# Shaping a minibinder against DNA polymerase III subunit chi

The target is the chi subunit of DNA polymerase III, the enzyme that replicates bacterial chromosomes. This sequence comes from Piscirickettsiaceae and may cover just one domain of the protein.

Target: MNTNAMPSDTPDVLFYVLNSSDLASRQHFVCKLVQKIWQQNRHCDICCHHPAELTALDEAIWLFKPEAFIPHAIAQNPPAPIQLWFDQVDRPCHDILVNLHPDFQTYFQSYQRTIEVLDQSPELIQRGRDRWRRYQSLGFDPVLHKIP

The binding site spans a helix carrying D58, W62 and L63, the loop from K65 to P71 that follows it, and a proline-rich stretch from P78 to P81, with W38 contributed by another helix. It offers aromatic and proline rings to pack against, acidic side chains, and backbone groups that can form hydrogen bonds.

The starting minibinder, 68 residues long: MTKEEIKTRILLMMFKIQPLEAKTKNPASKKAYKRVLRLALKAVKSAKNSDFDEFDKAATALLARLRQ

Predicted starting complex, target first:
Amino acid sequence: MNTNAMPSDTPDVLFYVLNSSDLASRQHFVCKLVQKIWQQNRHCDICCHHPAELTALDEAIWLFKPEAFIPHAIAQNPPAPIQLWFDQVDRPCHDILVNLHPDFQTYFQSYQRTIEVLDQSPELIQRGRDRWRRYQSLGFDPVLHKIP
Amino acid sequence: MTKEEIKTRILLMMFKIQPLEAKTKNPASKKAYKRVLRLALKAVKSAKNSDFDEFDKAATALLARLRQ
């Protein structure tokens, strides 16, 4: 594939910017990401900030597709290709990081890919601008995907 | 059992089944797998021990078939 034939092992950074502004829509999109990641035989850590958010996302992944099973767990208990983490990732998978946390995750460079999921809420608009600049200042070139 | 215990037991059983199901071409095993998935979801949604027992029976039978 000529568009994906870049010779670099440098981690990439992707921004998904949703057209919605509510948490449920953002979590539903994360379920779509998780399904794609698993279908591609890849591994993912999802970093959340609030226990309620983590619990809601865990349930959303369980219920996302009634005839599909997406292997996922919390904090490697048990081990699974998709992991949810509260506040920080203690045992990184080193493949894909999905950052849902308000803080910048300085350990992102140990992953092949880092994904920011943003929306139209005022907090996430501002977070998106700050993080885009932060990744650029560290020498990365983020890629933007607007989700209709 | 608690909802968390039910989810964990289902997850561990599915980890045993899924790689074996991916290798089989047996149509009866593929059909049984779809039923096992439906029962898993039902047990997670309801958090009832009786729903887990139905899942466990079906999943155990499927696993035994896949291991022969």
């Amino acid at each position: 594939m000529n568009t994906n034939a870049m010779p670099s092992d440098t981690p990439d950074v992707l921004f998904y910017v949703l057209n919605s502004s509510d948490l449920a829509s953002r979590q539903h999109f994360v379920c779509k990401l998780v399904q794609k990641i698993w279908q591609q035989n890849r591994h993912c850590d999802i970093c959340c900030h609030h226990p309620a958010e983590l619990t809601a996302l865990d349930e959303a992944i369980w219920l996302f597709k009634p005839e599909a099973f997406i292997p996922h767990a919390i904090a490697q208990n048990p081990p699974a290709p998709i992991q949810l983490w509260f506040d920080q990732v203690d045992r990184p998978c080193h493949d894909i990081l999905v950052n849902l946390h308000p803080d910048f995750q300085t350990y992102f460079q140990s992953y092949q890919r880092t994904i920011e999921v943003l929306d139209q809420s005022p907090e996430l608009i501002q977070r998106g601008r700050d993080r885009w600049r932060r990744y650029q200042s560290l020498g990365f070139d983020p890629v933007l995907h607007k989700i209709p | 059992m608690t909802k968390e215990e039910i989810k964990t037991r289902i997850l561990l059983m599915m980890f045993k089944i899924q790689p074996l199901e991916a290798k089989t071409k047996n149509p009866a095993s593929k059909k049984a797998y779809k039923r096992v998935l439906r029962l898993a979801l039902k047990a997670v949604k309801s958090a009832k021990n009786s729903d887990f027992d139905e899942f466990d029976k079906a999943a155990t039978a499927l696993l035994a078939r896949l291991r022969q």

Two binder helices face the site. Helix 1 presents K7, I10, L11, L12, M14, F15 and Q18, while helix 2 presents L37, L41, V44 and K45. All structures and binding changes described here are computational predictions, not experimental observations. Each design makes one replacement in the parent sequence, meaning the best sequence so far, and only an improvement is carried forward.

## Helix 1 and the target's aromatic rings

With L11→W, the binder is predicted to hold the target less firmly. In the parent sequence, this leucine lies among the target's W62, F69, P71 and P78. The tryptophan variant has no reliable bound structure, so its contacts are unknown, but a large, rigid ring may be hard to fit among those neighbours. L11 stays.

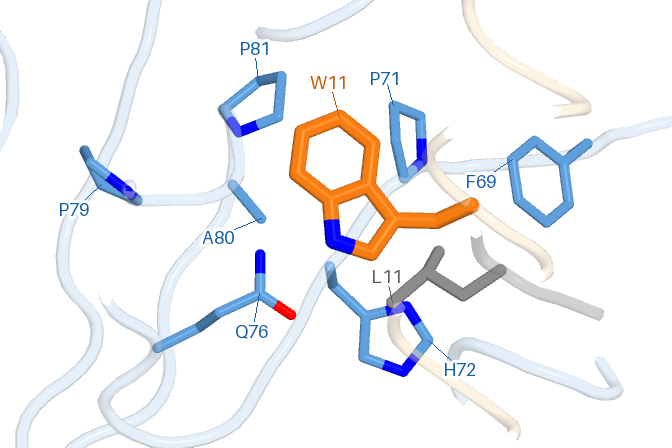
L11→W near target F69, P71, H72 and A80, with the old side chain in gray, the new one in orange and target residues in blue. In every panel, a dashed line is a polar contact in that particular model; the text counts only contacts that most of the models share.

Given L11→M, predicted binding drops. Methionine is hydrophobic like leucine, but longer and unbranched, and again the binder cannot be placed with confidence. A reasonable inference is that hydrophobicity alone is not enough here, and that a compact, branched shape fits the target's rings better. The parent sequence is unchanged.

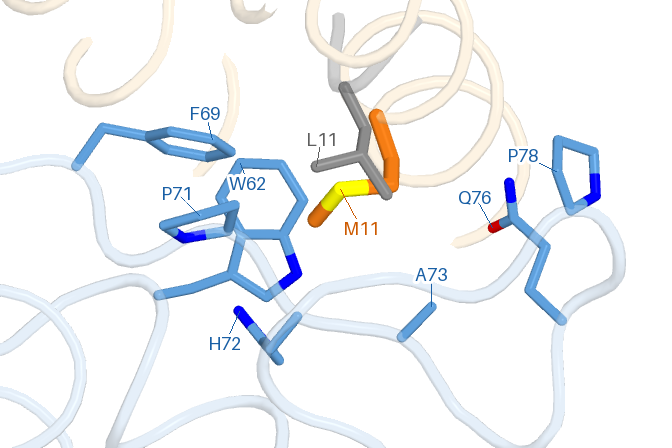
L11→M among target W62, F69, P71 and P78.

The I10→R design is expected to associate with the target less readily than the parent sequence. The binder's I10 rests against target W62, whereas no dependable arrangement emerges for the arginine variant. The replacement probably gives up a close nonpolar contact and adds a charge that needs water or a partner. I10 is retained.

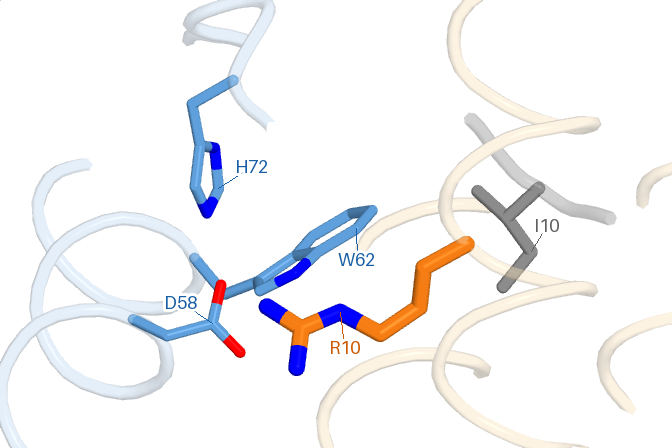
I10→R, with the variant laid onto the earlier design's pose, beside target D58, W62 and H72.

## Helix 2 and the start of the target loop

The binder bearing L41→K is predicted to engage the target far more tightly than the parent sequence does. Leucine at this helix 2 position touches target L63 and P66. Lysine keeps both contacts, adds one with K65, and donates hydrogen bonds to the backbone of target W62, K65 and A68. Elsewhere, binder Q18 reaches target F69 and binder K34 forms a salt bridge with target E67, while binder K45 leaves target L63.

The likely explanation involves both parts of lysine. Its hydrocarbon stem packs much as leucine does, and its ammonium tip reaches carbonyl oxygens where the target helix gives way to a loop. Carbonyls at the end of a helix lack their usual hydrogen-bond partners, making this a good place for a positively charged donor. K41 joins the parent sequence.

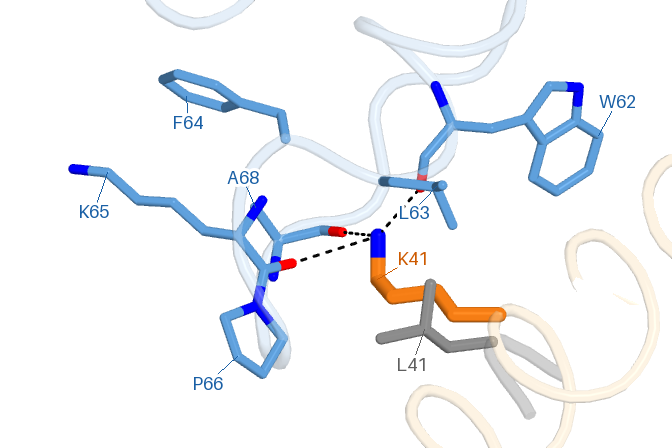
L41→K beside target W62, L63, K65, P66 and A68.

## The proline-rich patch and the periphery

With F15→L, the modelled binder holds the target more firmly. In the current parent sequence, this helix 1 phenylalanine meets target P71, A80 and P81. Leucine keeps only P71, and the salt bridge from binder K34 to target E67 disappears too. The contacts therefore do not explain the gain, although a smaller side chain that favors helices may settle more easily against this rigid patch. L15 is carried forward alongside K41.

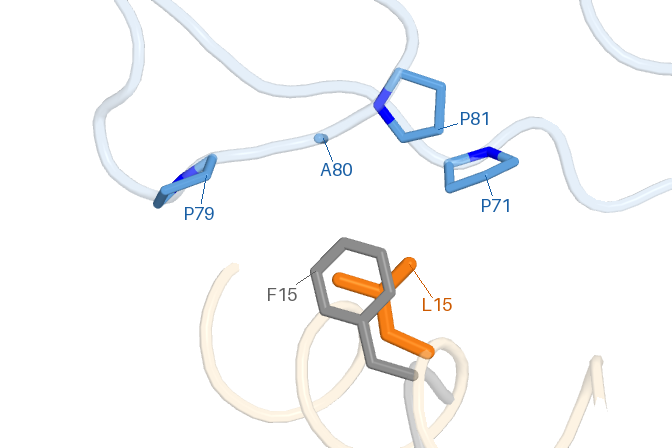
F15→L facing target P71, P79, A80 and P81.

Given S29→D, computed binding stays about level. Neither serine nor aspartate at this helix 2 position makes a lasting contact with the target, so the added negative charge appears to have little to act on. The parent sequence keeps S29.

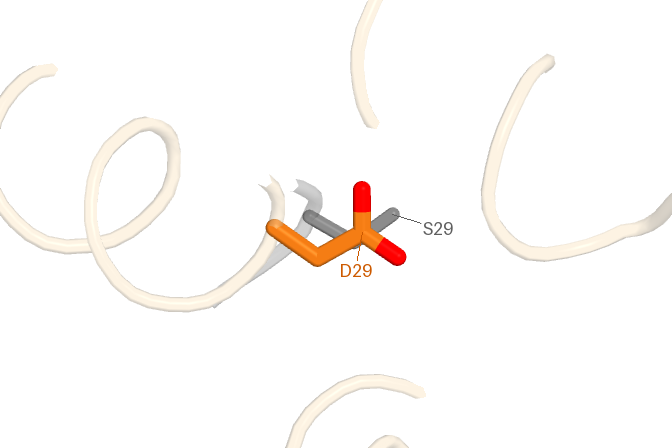
S29→D on the binder, with no target residue close enough to be drawn.

## Helix 2 along target E67 to F69

The L37→V design is predicted to associate more readily than the parent sequence. Leucine lies against target E67 and F69, and valine touches both of these as well as A68. Binder R38 now packs against target E67 and forms a salt bridge with it, while target F69 exchanges its contact with binder L11 for one with I10. A shorter side chain plausibly lets helix 2 sit closer to the loop, bringing its neighbours into play. V37 enters the parent sequence.

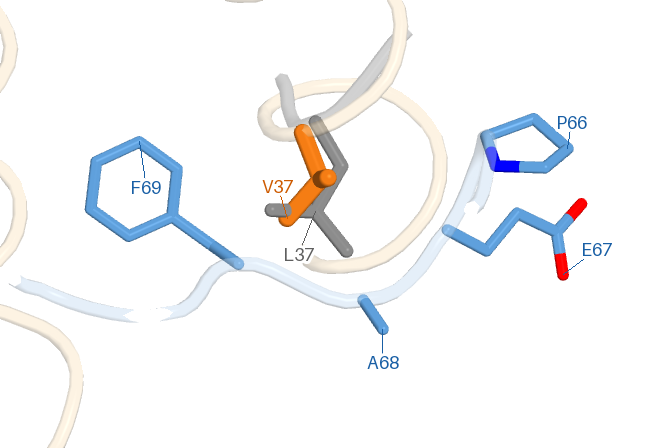
L37→V against target P66, E67, A68 and F69.

The binder bearing R38→K is expected to engage the target about as tightly as the parent sequence does. Lysine reproduces both the packing and the salt bridge that arginine makes with target E67, suggesting that either long, positive side chain serves. Binder L11 regains target F69 and binder K34 pairs with target E67 again, without a clear benefit. R38 remains.

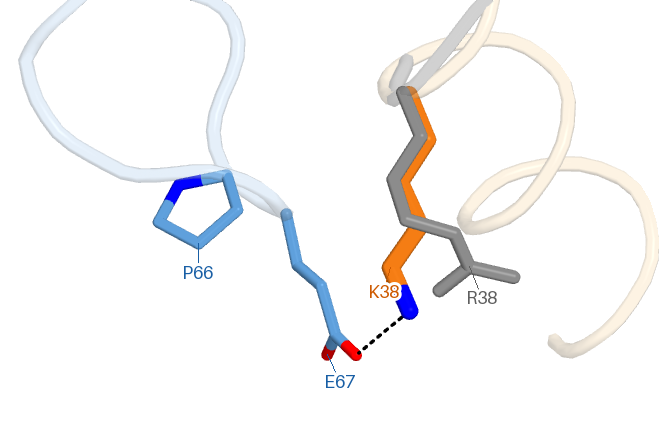
R38→K next to target P66 and E67.

With V37→W, the binder is predicted to hold the target far less firmly. Tryptophan keeps valine's contacts with target E67, A68 and F69, reaches W62, and forms a hydrogen bond to the backbone of P66. Binder K41 also bonds to that backbone, and binder L11 and Q18 gain packing against target F69. However, binder I10 loses F69, and Q18 loses both its contact with target W38 and its hydrogen bond to the F69 backbone.

The bulky ring may act as a wedge, making contacts of its own while disturbing how helix 1 sits. This fits the predicted order at position 37, where valine beats both larger residues, and shows why a richer set of local contacts need not mean a better interface. V37 stays.

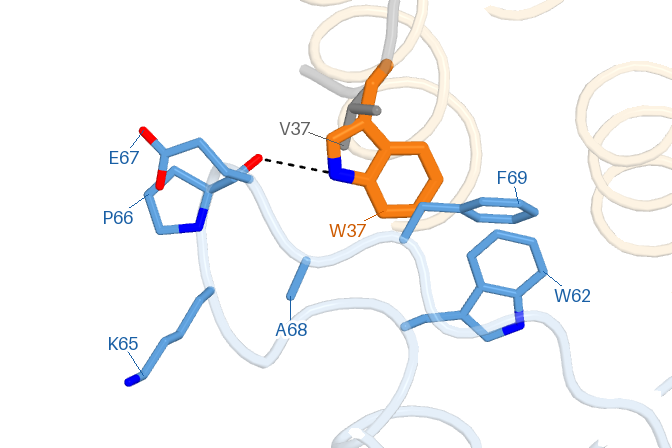
V37→W with target W62 and the loop from K65 to F69.

## The rim near target P78, E67 and F69

Given L12→R, predicted binding is essentially unchanged. Leucine on helix 1 leans on target P78, which arginine only grazes, and binder L11 picks up target F69. The contact at position 12 seems to contribute little, perhaps because it lies at the rim, where a charged tip can remain in water. L12 is kept.

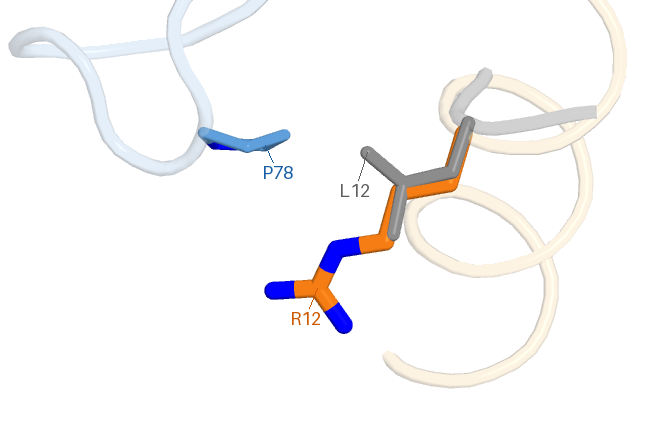
L12→R beside target P78.

The L12→M design is computed to associate about as readily as the parent sequence. Methionine takes over leucine's contact with target P78, and nothing else shifts. The same exchange is unfavorable at neighbouring position 11, which is more closely surrounded by the target. The parent sequence again keeps L12.

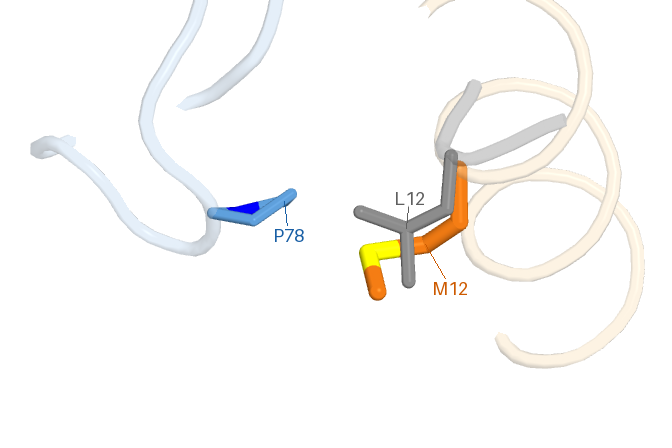
L12→M beside target P78.

The binder bearing K34→V is predicted to engage the target about as tightly as the parent sequence does. At this stage the helix 2 lysine touches target E67 without forming a salt bridge, and valine preserves that contact. The positive charge thus looks dispensable, but removing it brings no advantage, so K34 stays.

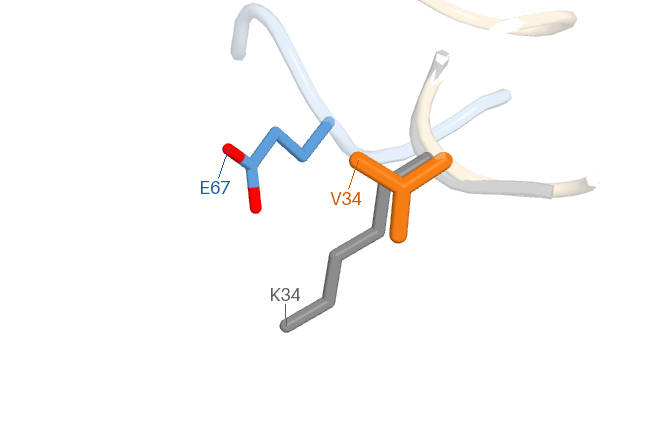
K34→V next to target E67.

With Y33→F, the modelled binder holds the target about as firmly as before. This helix 2 tyrosine only brushes target F69, and phenylalanine, which lacks its hydroxyl group, has no persistent contact. So marginal an interaction presumably leaves little to lose. Y33 is retained.

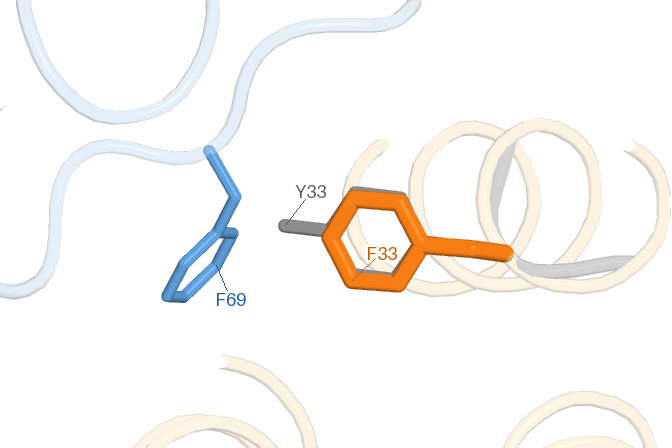
Y33→F near target F69.

## Along the binding face of helix 1

Given L11→V, predicted binding stays roughly level. In the present parent sequence, leucine contacts target P71, P78 and A80, whereas valine contacts W62 and P78. Binder L15 takes over target A80, binder K41 loses its packing against target L63, and binder E4 is no longer close to the like-charged target D58.

These shifts appear to balance out. Valine is compact and branched like leucine, which may be why it is tolerated where tryptophan and methionine are not, although those replacements are made in an earlier parent sequence. L11 remains.

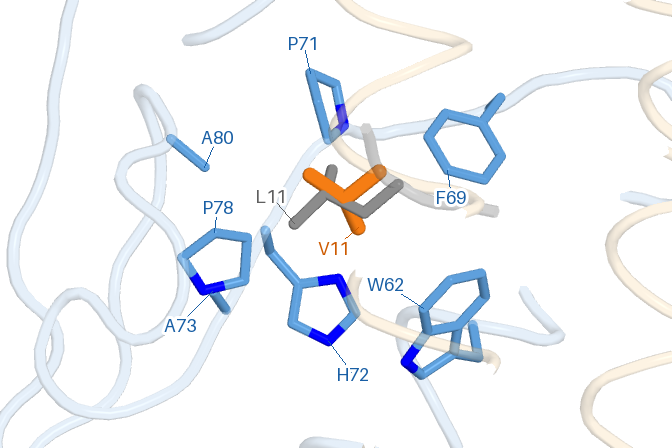
L11→V among target W62, F69, P71, P78 and A80.

The Q18→P design is expected to associate less readily than the parent sequence. Glutamine lies against target W38 and P71 and forms a hydrogen bond to the backbone of F69, while proline makes no stable contact. Target F69 also trades binder I10 for L11, and binder K34 gains a salt bridge with target E67. Losing glutamine's interactions is a likely cause, and proline, which has no backbone amide hydrogen, may also distort the helix. Q18 stays.

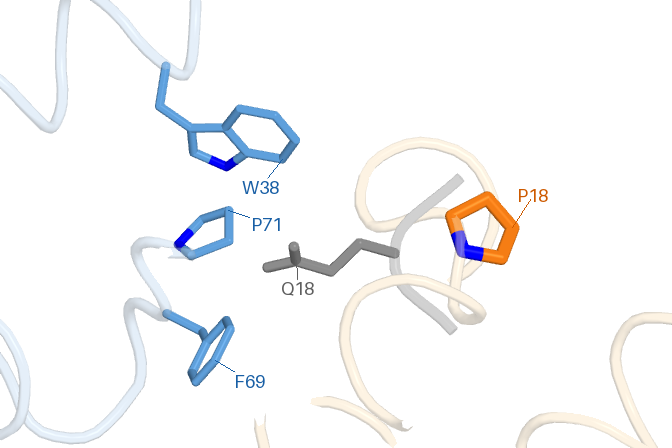
Q18→P near target W38, F69 and P71.

The binder bearing K7→E is predicted to engage the target less tightly than the parent sequence does. Both side chains rest on target W62, but lysine forms a salt bridge with target D58, whereas glutamate puts a negative charge beside it. Binder L11 and L12 both lose target P78, binder L15 gains target P81, and binder E4 moves away from D58. Turning attraction into repulsion probably shifts this end of helix 1. K7 is retained.

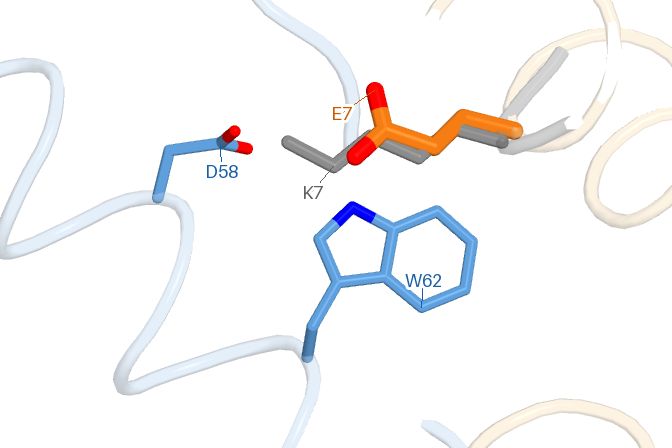
K7→E beside target D58 and W62.

## The whole interface

The best design combines L41→K, F15→L and L37→V. It is predicted to bind far better than the starting sequence, and its interface is modelled with confidence.

Final sequence: MTKEEIKTRILLMMLKIQPLEAKTKNPASKKAYKRVVRLAKKAVKSAKNSDFDEFDKAATALLARLRQ

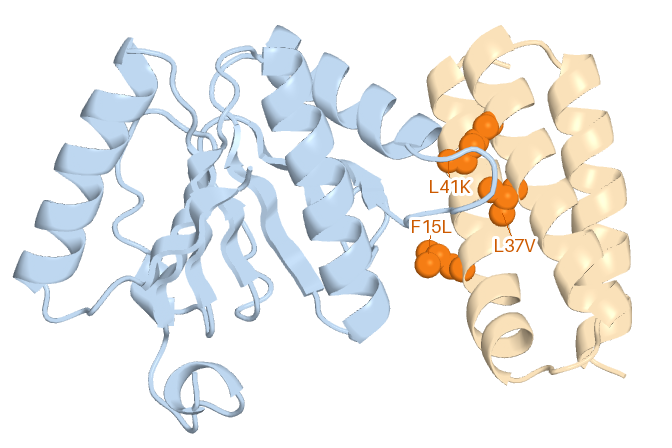
The final complex, with the target in pale blue, the binder in pale orange and the side chains that differ from the start as orange spheres.

On helix 2, the predictions favor lysine at binder position 41, the source of the largest gain, where it can bond to the backbone of target W62, K65 and A68. They also favor a small hydrophobic residue at 37 against target E67 to F69, with either arginine or lysine at 38 to pair with E67.

On helix 1, they favor a positive charge at 7 opposite target D58, and glutamine at 18 to reach target W38 and the F69 backbone. Between these, compact aliphatic side chains suit the target's aromatic and proline rings: isoleucine at 10, leucine or valine at 11, and leucine at 15. Binder positions 12, 29, 33 and 34 tolerate the replacements tried, with no clear gain.

The choices to avoid, according to the predictions, are tryptophan at 11 and especially at 37, methionine at 11, arginine at 10, glutamate at 7 and proline at 18. Overall, the models favor modestly sized hydrophobic side chains that let both helices lie close to the target, flanked by polar groups that reach its backbone and acidic residues.